Mutations in a nanobody designed against a HicB-like antitoxin

The target was the HicB-like antitoxin of toxin-antitoxin system domain-containing protein from Cyanobacteriota.

Target sequence: MKYSILIQWSEEDKTYIASLPEWGKYAQTHGESYEEALENAKQVLADLVYAYEEMGKPLPQLQNLQTI

Starting nanobody, numbered sequentially along the chain: ELQLVESGGGLVQAGGSLTVSCAASGRTLSNSLMGWSRQAPGKERELVAGIIGEVIPLYADTVKGRFTISRDNAKNTLYLQMNSLKPEDTAMYYCAARPSKKLPDKYDYWGQGTQVTVSG

Computed backbone of the complex, before any changes:
Amino acid sequence: MKYSILIQWSEEDKTYIASLPEWGKYAQTHGESYEEALENAKQVLADLVYAYEEMGKPLPQLQNLQTI
Amino acid sequence: ELQLVESGGGLVQAGGSLTVSCAASGRTLSNSLMGWSRQAPGKERELVAGIIGEVIPLYADTVKGRFTISRDNAKNTLYLQMNSLKPEDTAMYYCAARPSKKLPDKYDYWGQGTQVTVSG
Repeated sequence: MKYSILIQWSEEDKTYIASLPEWGKYAQTHGESYEEALENAKQVLADLVYAYEEMGKPLPQLQNLQTI
Repeated sequence: ELQLVESGGGLVQAGGSLTVSCAASGRTLSNSLMGWSRQAPGKERELVAGIIGEVIPLYADTVKGRFTISRDNAKNTLYLQMNSLKPEDTAMYYCAARPSKKLPDKYDYWGQGTQVTVSG
């Protein structure tokens, strides 16, 4: 699977937020470092794929990189 | 050992509401995939609602808009609020947890189930 992960520092929460944009607004986790946030996001991604498949839902389409 | 105990099932009229609960013991459930599956007689077990971490609810299309999953990590408890119940929602409802990578390599833990019966 080639889904996106975006990691940003949140001053409000004092933590790194990892977002999964193809999976919707609420598809987020966090960590105390870039590495922890990434690892947690990979676990969330695996769980999302598992749950979608168990429910018979189509997986979200990959987003194309939108750059410069 | 993670143990899951469901409660709150019962008999309810069509159009009614019911909340089932799943108490977990033995370890903290944060960052685990938890969910509710149901099995009606003669049918395969189906996942109807899941919650990933603390905030990511997922619903099967058959219950979307009627069921709400929530989790209280302080109490190690998972809830399923079922509204606008239909006779086809009649099933044994099982709580399940799929632990995070930080747990033993066992993939699924299941409760004994709680019966929900919806009469028309």

All structures and outcomes described here were predicted computationally, and none was verified by experiment.

(1) Leu58Tyr, in CDR2 of the nanobody, was predicted to bind worse than the starting design. It replaced an aliphatic side chain with a larger aromatic one bearing a hydroxyl group. Neither sequence could be placed reliably on the target, so no contact could account for the difference.

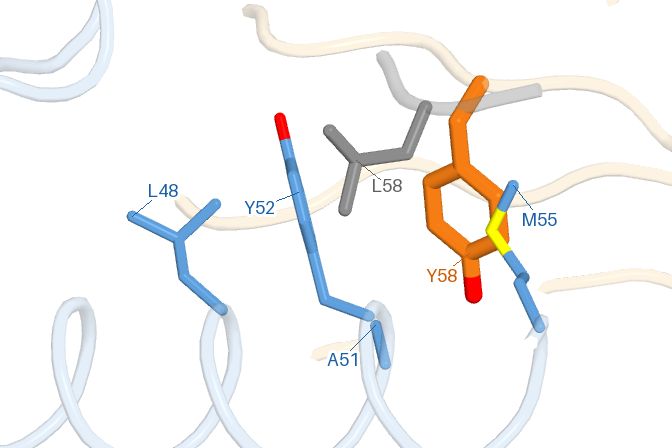
Leu58Tyr with target Leu48, Ala51, Tyr52 and Met55, showing the old side chain in gray, the new one in orange and target residues in blue. Throughout, dashed lines are the polar contacts of just the one model drawn; some don't hold up in repeat predictions, and the text doesn't count them.

(2) Leu33Ile in CDR1 and Gly50Lys in CDR2 together ranked worse than the starting design. The first moved a side-chain branch closer to the backbone, and the second put a long, positively charged side chain where there had been none. The binding mode remained uncertain, and the two effects could not be separated.

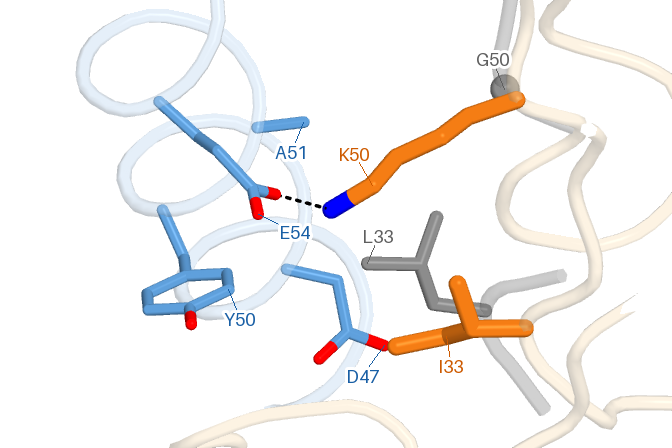
Leu33Ile and Gly50Lys with target Asp47, Tyr50, Ala51 and Glu54.

(3) The CDR2 pair Val55Ile and Leu58Gln was expected to reduce affinity relative to the start. One hydrophobic side chain grew by a carbon, while another gave way to a polar amide. There was again no dependable model of the complex from which to read a cause.

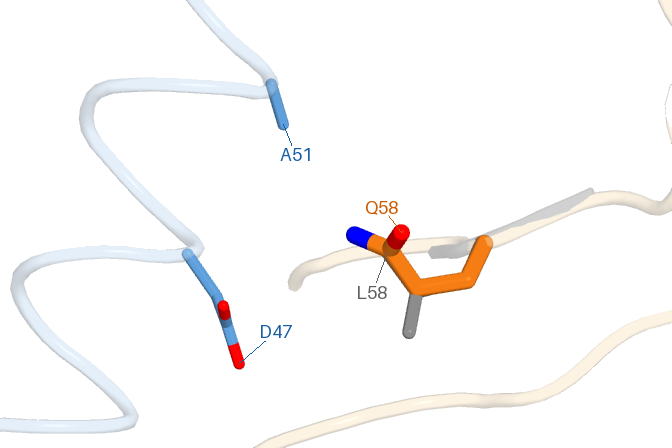
Leu58Gln with target Asp47 and Ala51, with the previous binder superimposed on the mutant's pose.

(4) Ser100His, in CDR3, ranked about level with the starting design. Exchanging a small hydroxyl side chain for an imidazole ring left the nanobody's position on the target unresolved, and the starting sequence remained the working design.

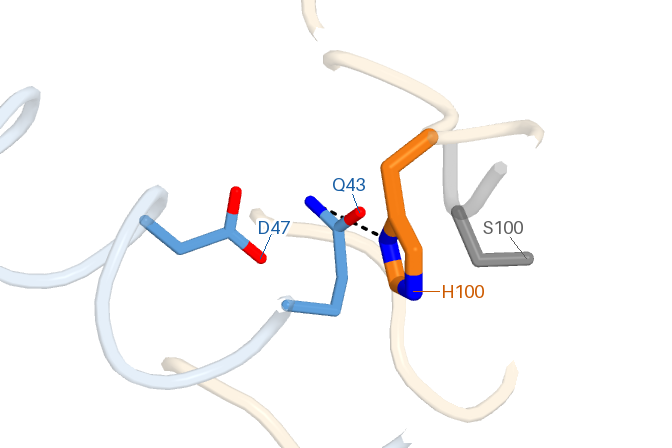
Ser100His with target Gln43 and Asp47.

(5) Pro57Ile, in CDR2, was predicted to bind better, and this mutant became the working design. The nanobody could now be placed on the target, yet Ile57 made no persistent contact with it, so the benefit was probably indirect. Proline restricts the backbone and lacks an amide hydrogen, and its removal may have let the neighbouring binder residues adopt a shape better suited to the target.

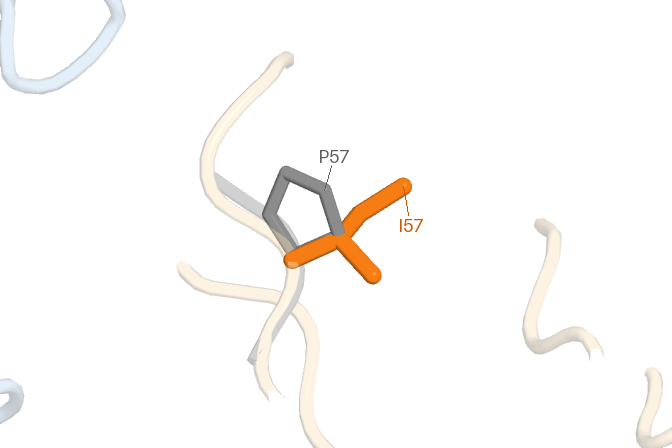
Pro57Ile, with no target residue near enough to be drawn.

(6) Gly53Asn in CDR2 and Leu103Ser in CDR3 were together expected to enhance affinity, and both were carried forward. Asn53 only grazed target Thr29 and Val44, where the glycine had made no lasting contact, and binder position 103 had no regular partner before or after. The clearer changes lay elsewhere: binder Ser32 gained packing against target Gln43 and a hydrogen bond to target Asp47, and binder Leu58 settled against target Leu48. This suggested a better overall seating of the nanobody, although neither mutation could be credited alone.

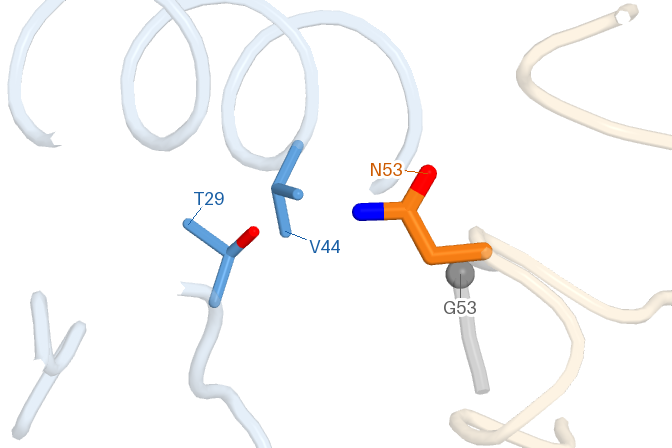
Gly53Asn with target Thr29 and Val44.

(7) The CDR2 mutant Ile56Val was predicted to bind more weakly than the working design. Valine rested against target Ala27 as isoleucine had, and binder Asn53 gained packing against target Val44, so the contacts did not explain the decline. One possibility was that the shorter side chain buried less hydrophobic surface beside this target loop.

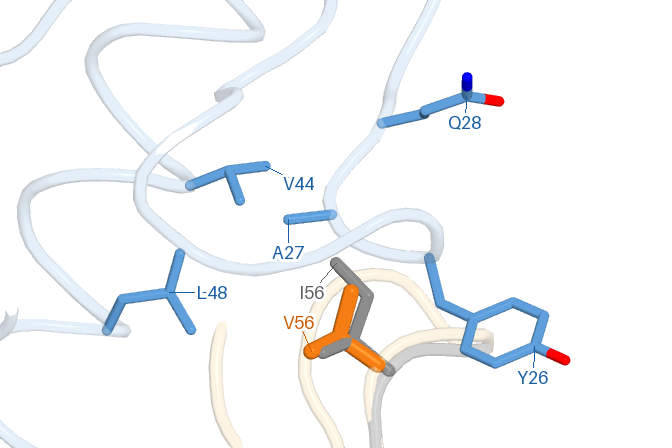
Ile56Val with target Tyr26, Ala27, Gln28, Val44 and Leu48.

(8) For Ile52Gln, also in CDR2, the predicted effect was negative. Ile52 had lain against Val44, Asp47 and Leu48 on the target helix. Glutamine kept the first two contacts and hydrogen-bonded to Asp47, but lost Leu48. New hydrogen bonds also joined the backbone of binder Leu33 to target Asp47 and binder Asn53 to the backbone of target Gln28, while binder Ile56 reached target Val44. In exchange, binder Ser32 lost its packing against target Gln43 and its bond to Asp47, and the backbone hydrogen bond between binder Leu47 and target Glu54 disappeared. The added polar interactions apparently did not make up for these losses and a poorer match to the hydrophobic patch.

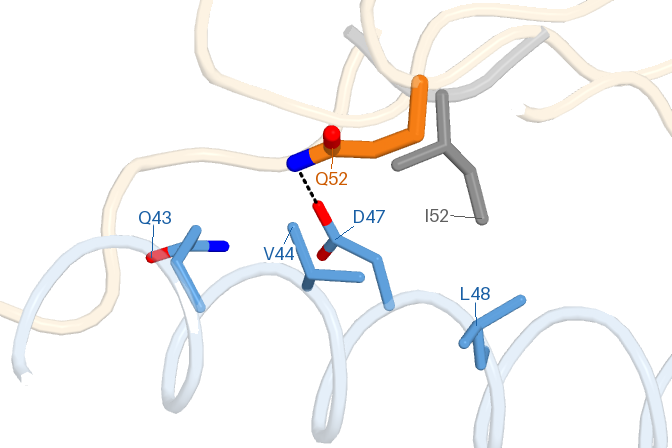
Ile52Gln with target Gln43, Val44, Asp47 and Leu48.

(9) Ser100Arg and Lys101Leu, adjacent in CDR3, left predicted binding essentially unchanged and were not retained. Arg100 packed against target Gln43, which the serine had only brushed. Leu101 preserved the lysine's packing and backbone hydrogen bond with Gln43 and also reached target Ala46. A bond made through the backbone can survive a change of side chain, which may explain the tolerance, but the extra packing brought no evident advantage.

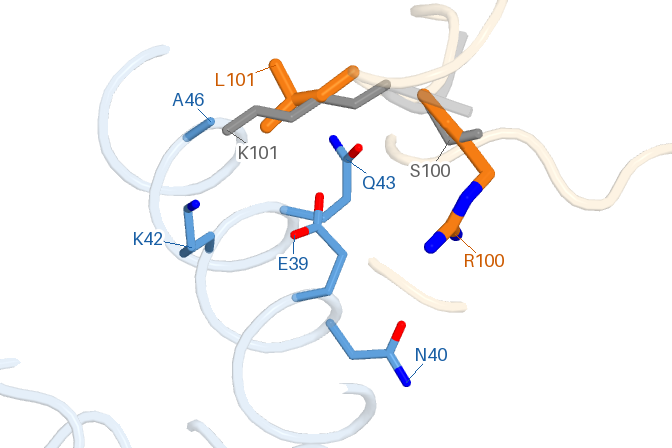
Ser100Arg and Lys101Leu with target Glu39, Asn40, Lys42, Gln43 and Ala46.

(10) Asn31Ile, in CDR1, ranked better and was incorporated into the working design. Neither the amide nor its hydrophobic replacement touched the target consistently. Elsewhere, binder Ser100 gained packing against target Gln43, while binder Leu33 lost its packing against target Tyr50. This trade did not clearly explain the gain, though the β-branched isoleucine may have altered the preferred shape of the loop.

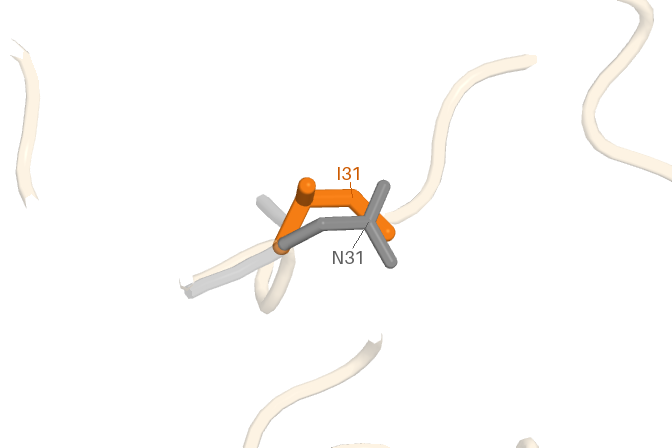
Asn31Ile, shown without target residues because none lay close enough.

(11) With Asp108Asn in CDR3, the predicted effect was neutral, and the working design kept its aspartate. Both residues formed a hydrogen bond to target Tyr50. Either a carboxylate or an amide can pair with a tyrosine hydroxyl, so the negative charge appeared dispensable here.

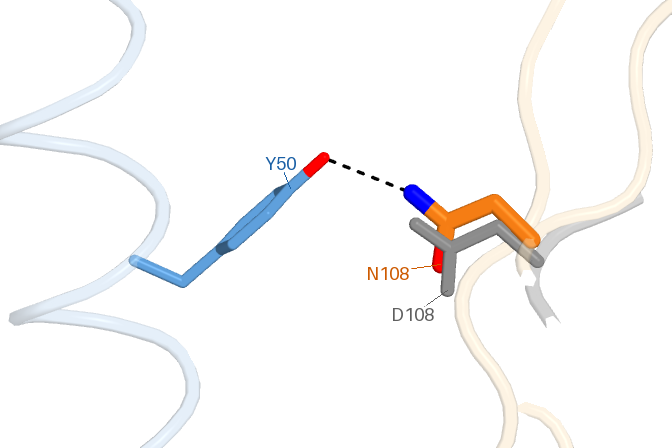
Asp108Asn with target Tyr50.

(12) Combining Leu58Trp in CDR2 with Arg98Glu in CDR3 gave a mutant predicted to bind far worse. In the working design, Leu58 sat against the hydrophobic side chains of target Leu48, Tyr52 and Met55, while Arg98 formed a salt bridge with target Asp47 and leaned on target Tyr50. The mutant could no longer be positioned reliably. Glutamate would be expected to repel Asp47, and tryptophan may have been too bulky for the leucine site, but their separate contributions were unknown.

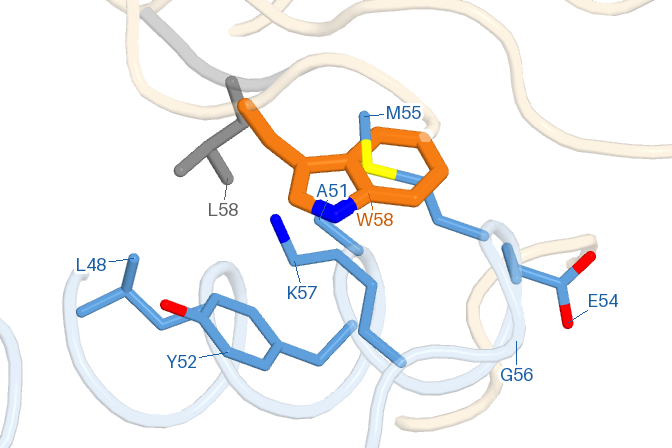
Leu58Trp superimposed on the earlier design's pose, with target residues including Leu48, Ala51, Tyr52 and Met55.

(13) The CDR2 double mutant Ile52His and Ile56Leu ranked far worse. Ile52 had covered target Val44, Asp47 and Leu48, and Ile56 had met target Ala27, but no trustworthy binding mode remained after the change. A poor fit of the polar histidine ring would agree with the result for glutamine at position 52, although the different branching of leucine at position 56 could also have contributed.

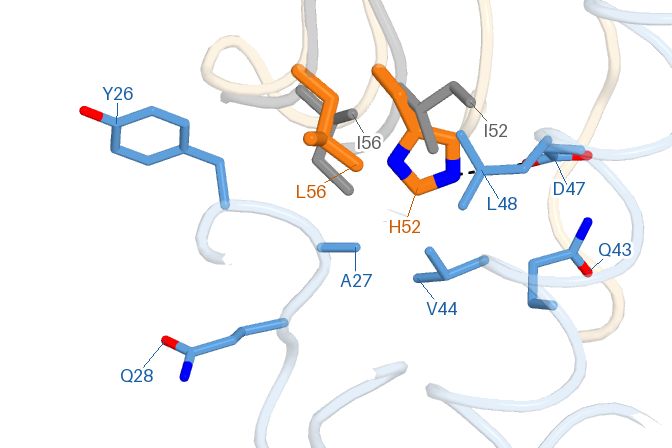
Ile52His and Ile56Leu with target residues including Ala27, Val44, Asp47 and Leu48.

(14) Arg98Asn alone was expected to reduce affinity greatly. The short, neutral asparagine made no stable contact, giving up both the salt bridge to target Asp47 and the packing against target Tyr50. Binder Leu58 and Ser100 also lost their packing against target Leu48 and Gln43, respectively, although binder Asn53 gained target Val44. The spread of these losses suggested that the charge and reach of the arginine helped to anchor the wider interface.

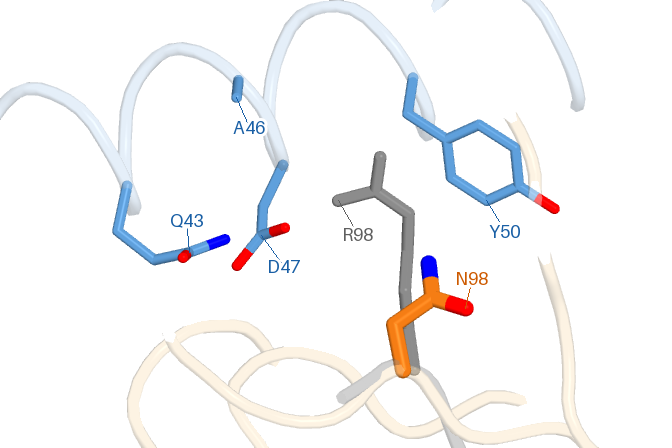
Arg98Asn with target Gln43, Ala46, Asp47 and Tyr50.

(15) When Tyr59Met in CDR2 accompanied Arg98Asn, the nanobody was predicted to bind much more weakly than the working design. Its placement became uncertain, leaving no contacts to compare. Tyr59 had bonded to target Lys57 through its backbone, which methionine could in principle also do. Because Arg98Asn had been very damaging by itself, loss of the arginine was a sufficient explanation, and the effect of Tyr59Met remained unclear.

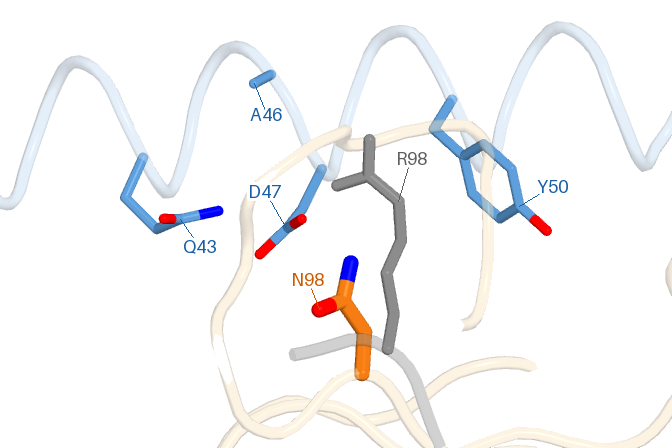
Arg98Asn with target Gln43, Ala46, Asp47 and Tyr50, with the mutant overlaid on the earlier design's pose.

(16) Leu33Phe, in CDR1, was predicted to bind about as well as the working design and was not adopted. Phenylalanine maintained the leucine's packing against target Asp47 and extended to target Tyr50, but binder Asp108 lost its hydrogen bond to that tyrosine. The gain and the loss may have roughly cancelled.

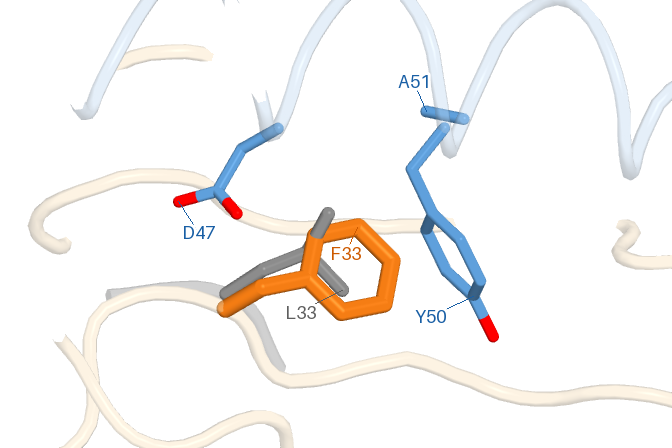
Leu33Phe with target Asp47, Tyr50 and Ala51.

(17) Ile56Thr, in CDR2, had a negative predicted effect. Whereas isoleucine had packed against target Ala27, threonine only skimmed target Tyr26, Ala27, Gln28 and Leu48. Binder Asn53 gained packing against target Val44, as it had in the valine mutant. Threonine and valine both keep the β-branch of isoleucine, so branching alone seemed insufficient without its hydrophobic bulk.

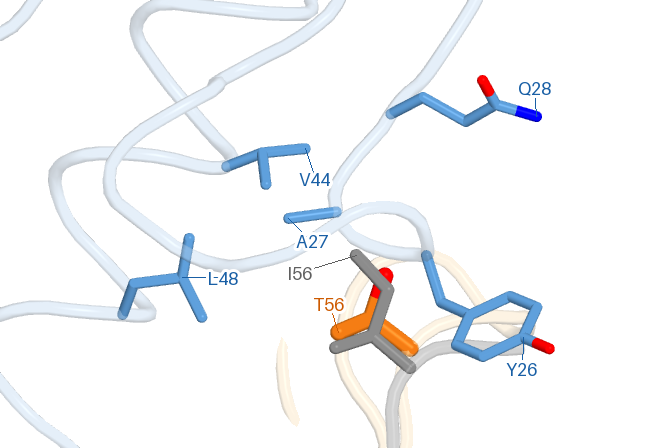
Ile56Thr with target Tyr26, Ala27, Gln28, Val44 and Leu48.

(18) Arg98Gly, which removed this CDR3 side chain entirely, ranked far worse than the working design. Glycine kept neither the salt bridge to target Asp47 nor the contact with target Tyr50. Target Gln43 also lost packing from binder Ser32 and Ser100, along with its hydrogen bond to the backbone of binder Lys101. Added loop flexibility may have played a part, but the similar outcome with asparagine pointed to the missing arginine as the main cause.

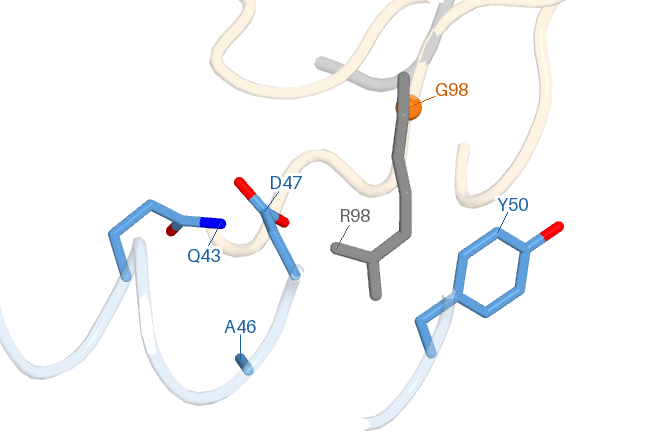
Arg98Gly with target Gln43, Ala46, Asp47 and Tyr50.

The best design overall was mutant 10, which carried Asn31Ile, Gly53Asn, Pro57Ile and Leu103Ser. It ranked far better than the starting nanobody, and its interface was predicted with moderate confidence.

Final sequence: ELQLVESGGGLVQAGGSLTVSCAASGRTLSISLMGWSRQAPGKERELVAGIINEVIILYADTVKGRFTISRDNAKNTLYLQMNSLKPEDTAMYYCAARPSKKSPDKYDYWGQGTQVTVSG

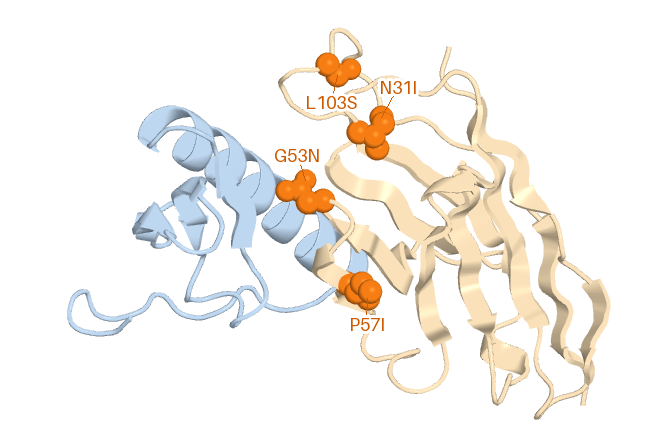
The whole final complex, with the target in pale blue, the binder in pale orange and the side chains that differ from the start as orange spheres.

The predictions favored a binder that matched both the polar and the hydrophobic parts of the target helix. On the polar side, the clearest preference was for arginine at binder position 98, pairing with target Asp47 and lying against target Tyr50. Binder Ser32 hydrogen-bonded to target Gln43 and Asp47, supported by binder Leu33 against Asp47 and by binder Ser100 and the Lys101 backbone at Gln43. Binder positions 33, 100 and 101 tolerated the substitutions tried, and either aspartate or asparagine at position 108 served as a partner for target Tyr50.

On the hydrophobic side, the favored binder residues were aliphatic: Ile52 over target Val44 and Leu48, Ile56 against target Ala27, and Leu58 against target Leu48, Tyr52 and Met55, although Leu58 was never mutated alone in a reliably modelled complex. The framework extended this surface through untested positions, with binder Leu47 against target Ala51, Glu54 and Met55, binder Ala60 against Met55, and binder Asp61 in a salt bridge with target Lys57.

The predictions argued against replacing binder Arg98, placing a polar residue at position 52 or shortening Ile56, and extra contacts alone did not ensure a better rank. They favored keeping these side chains while adjusting loop residues that made little or no direct contact, as with isoleucine at binder positions 31 and 57.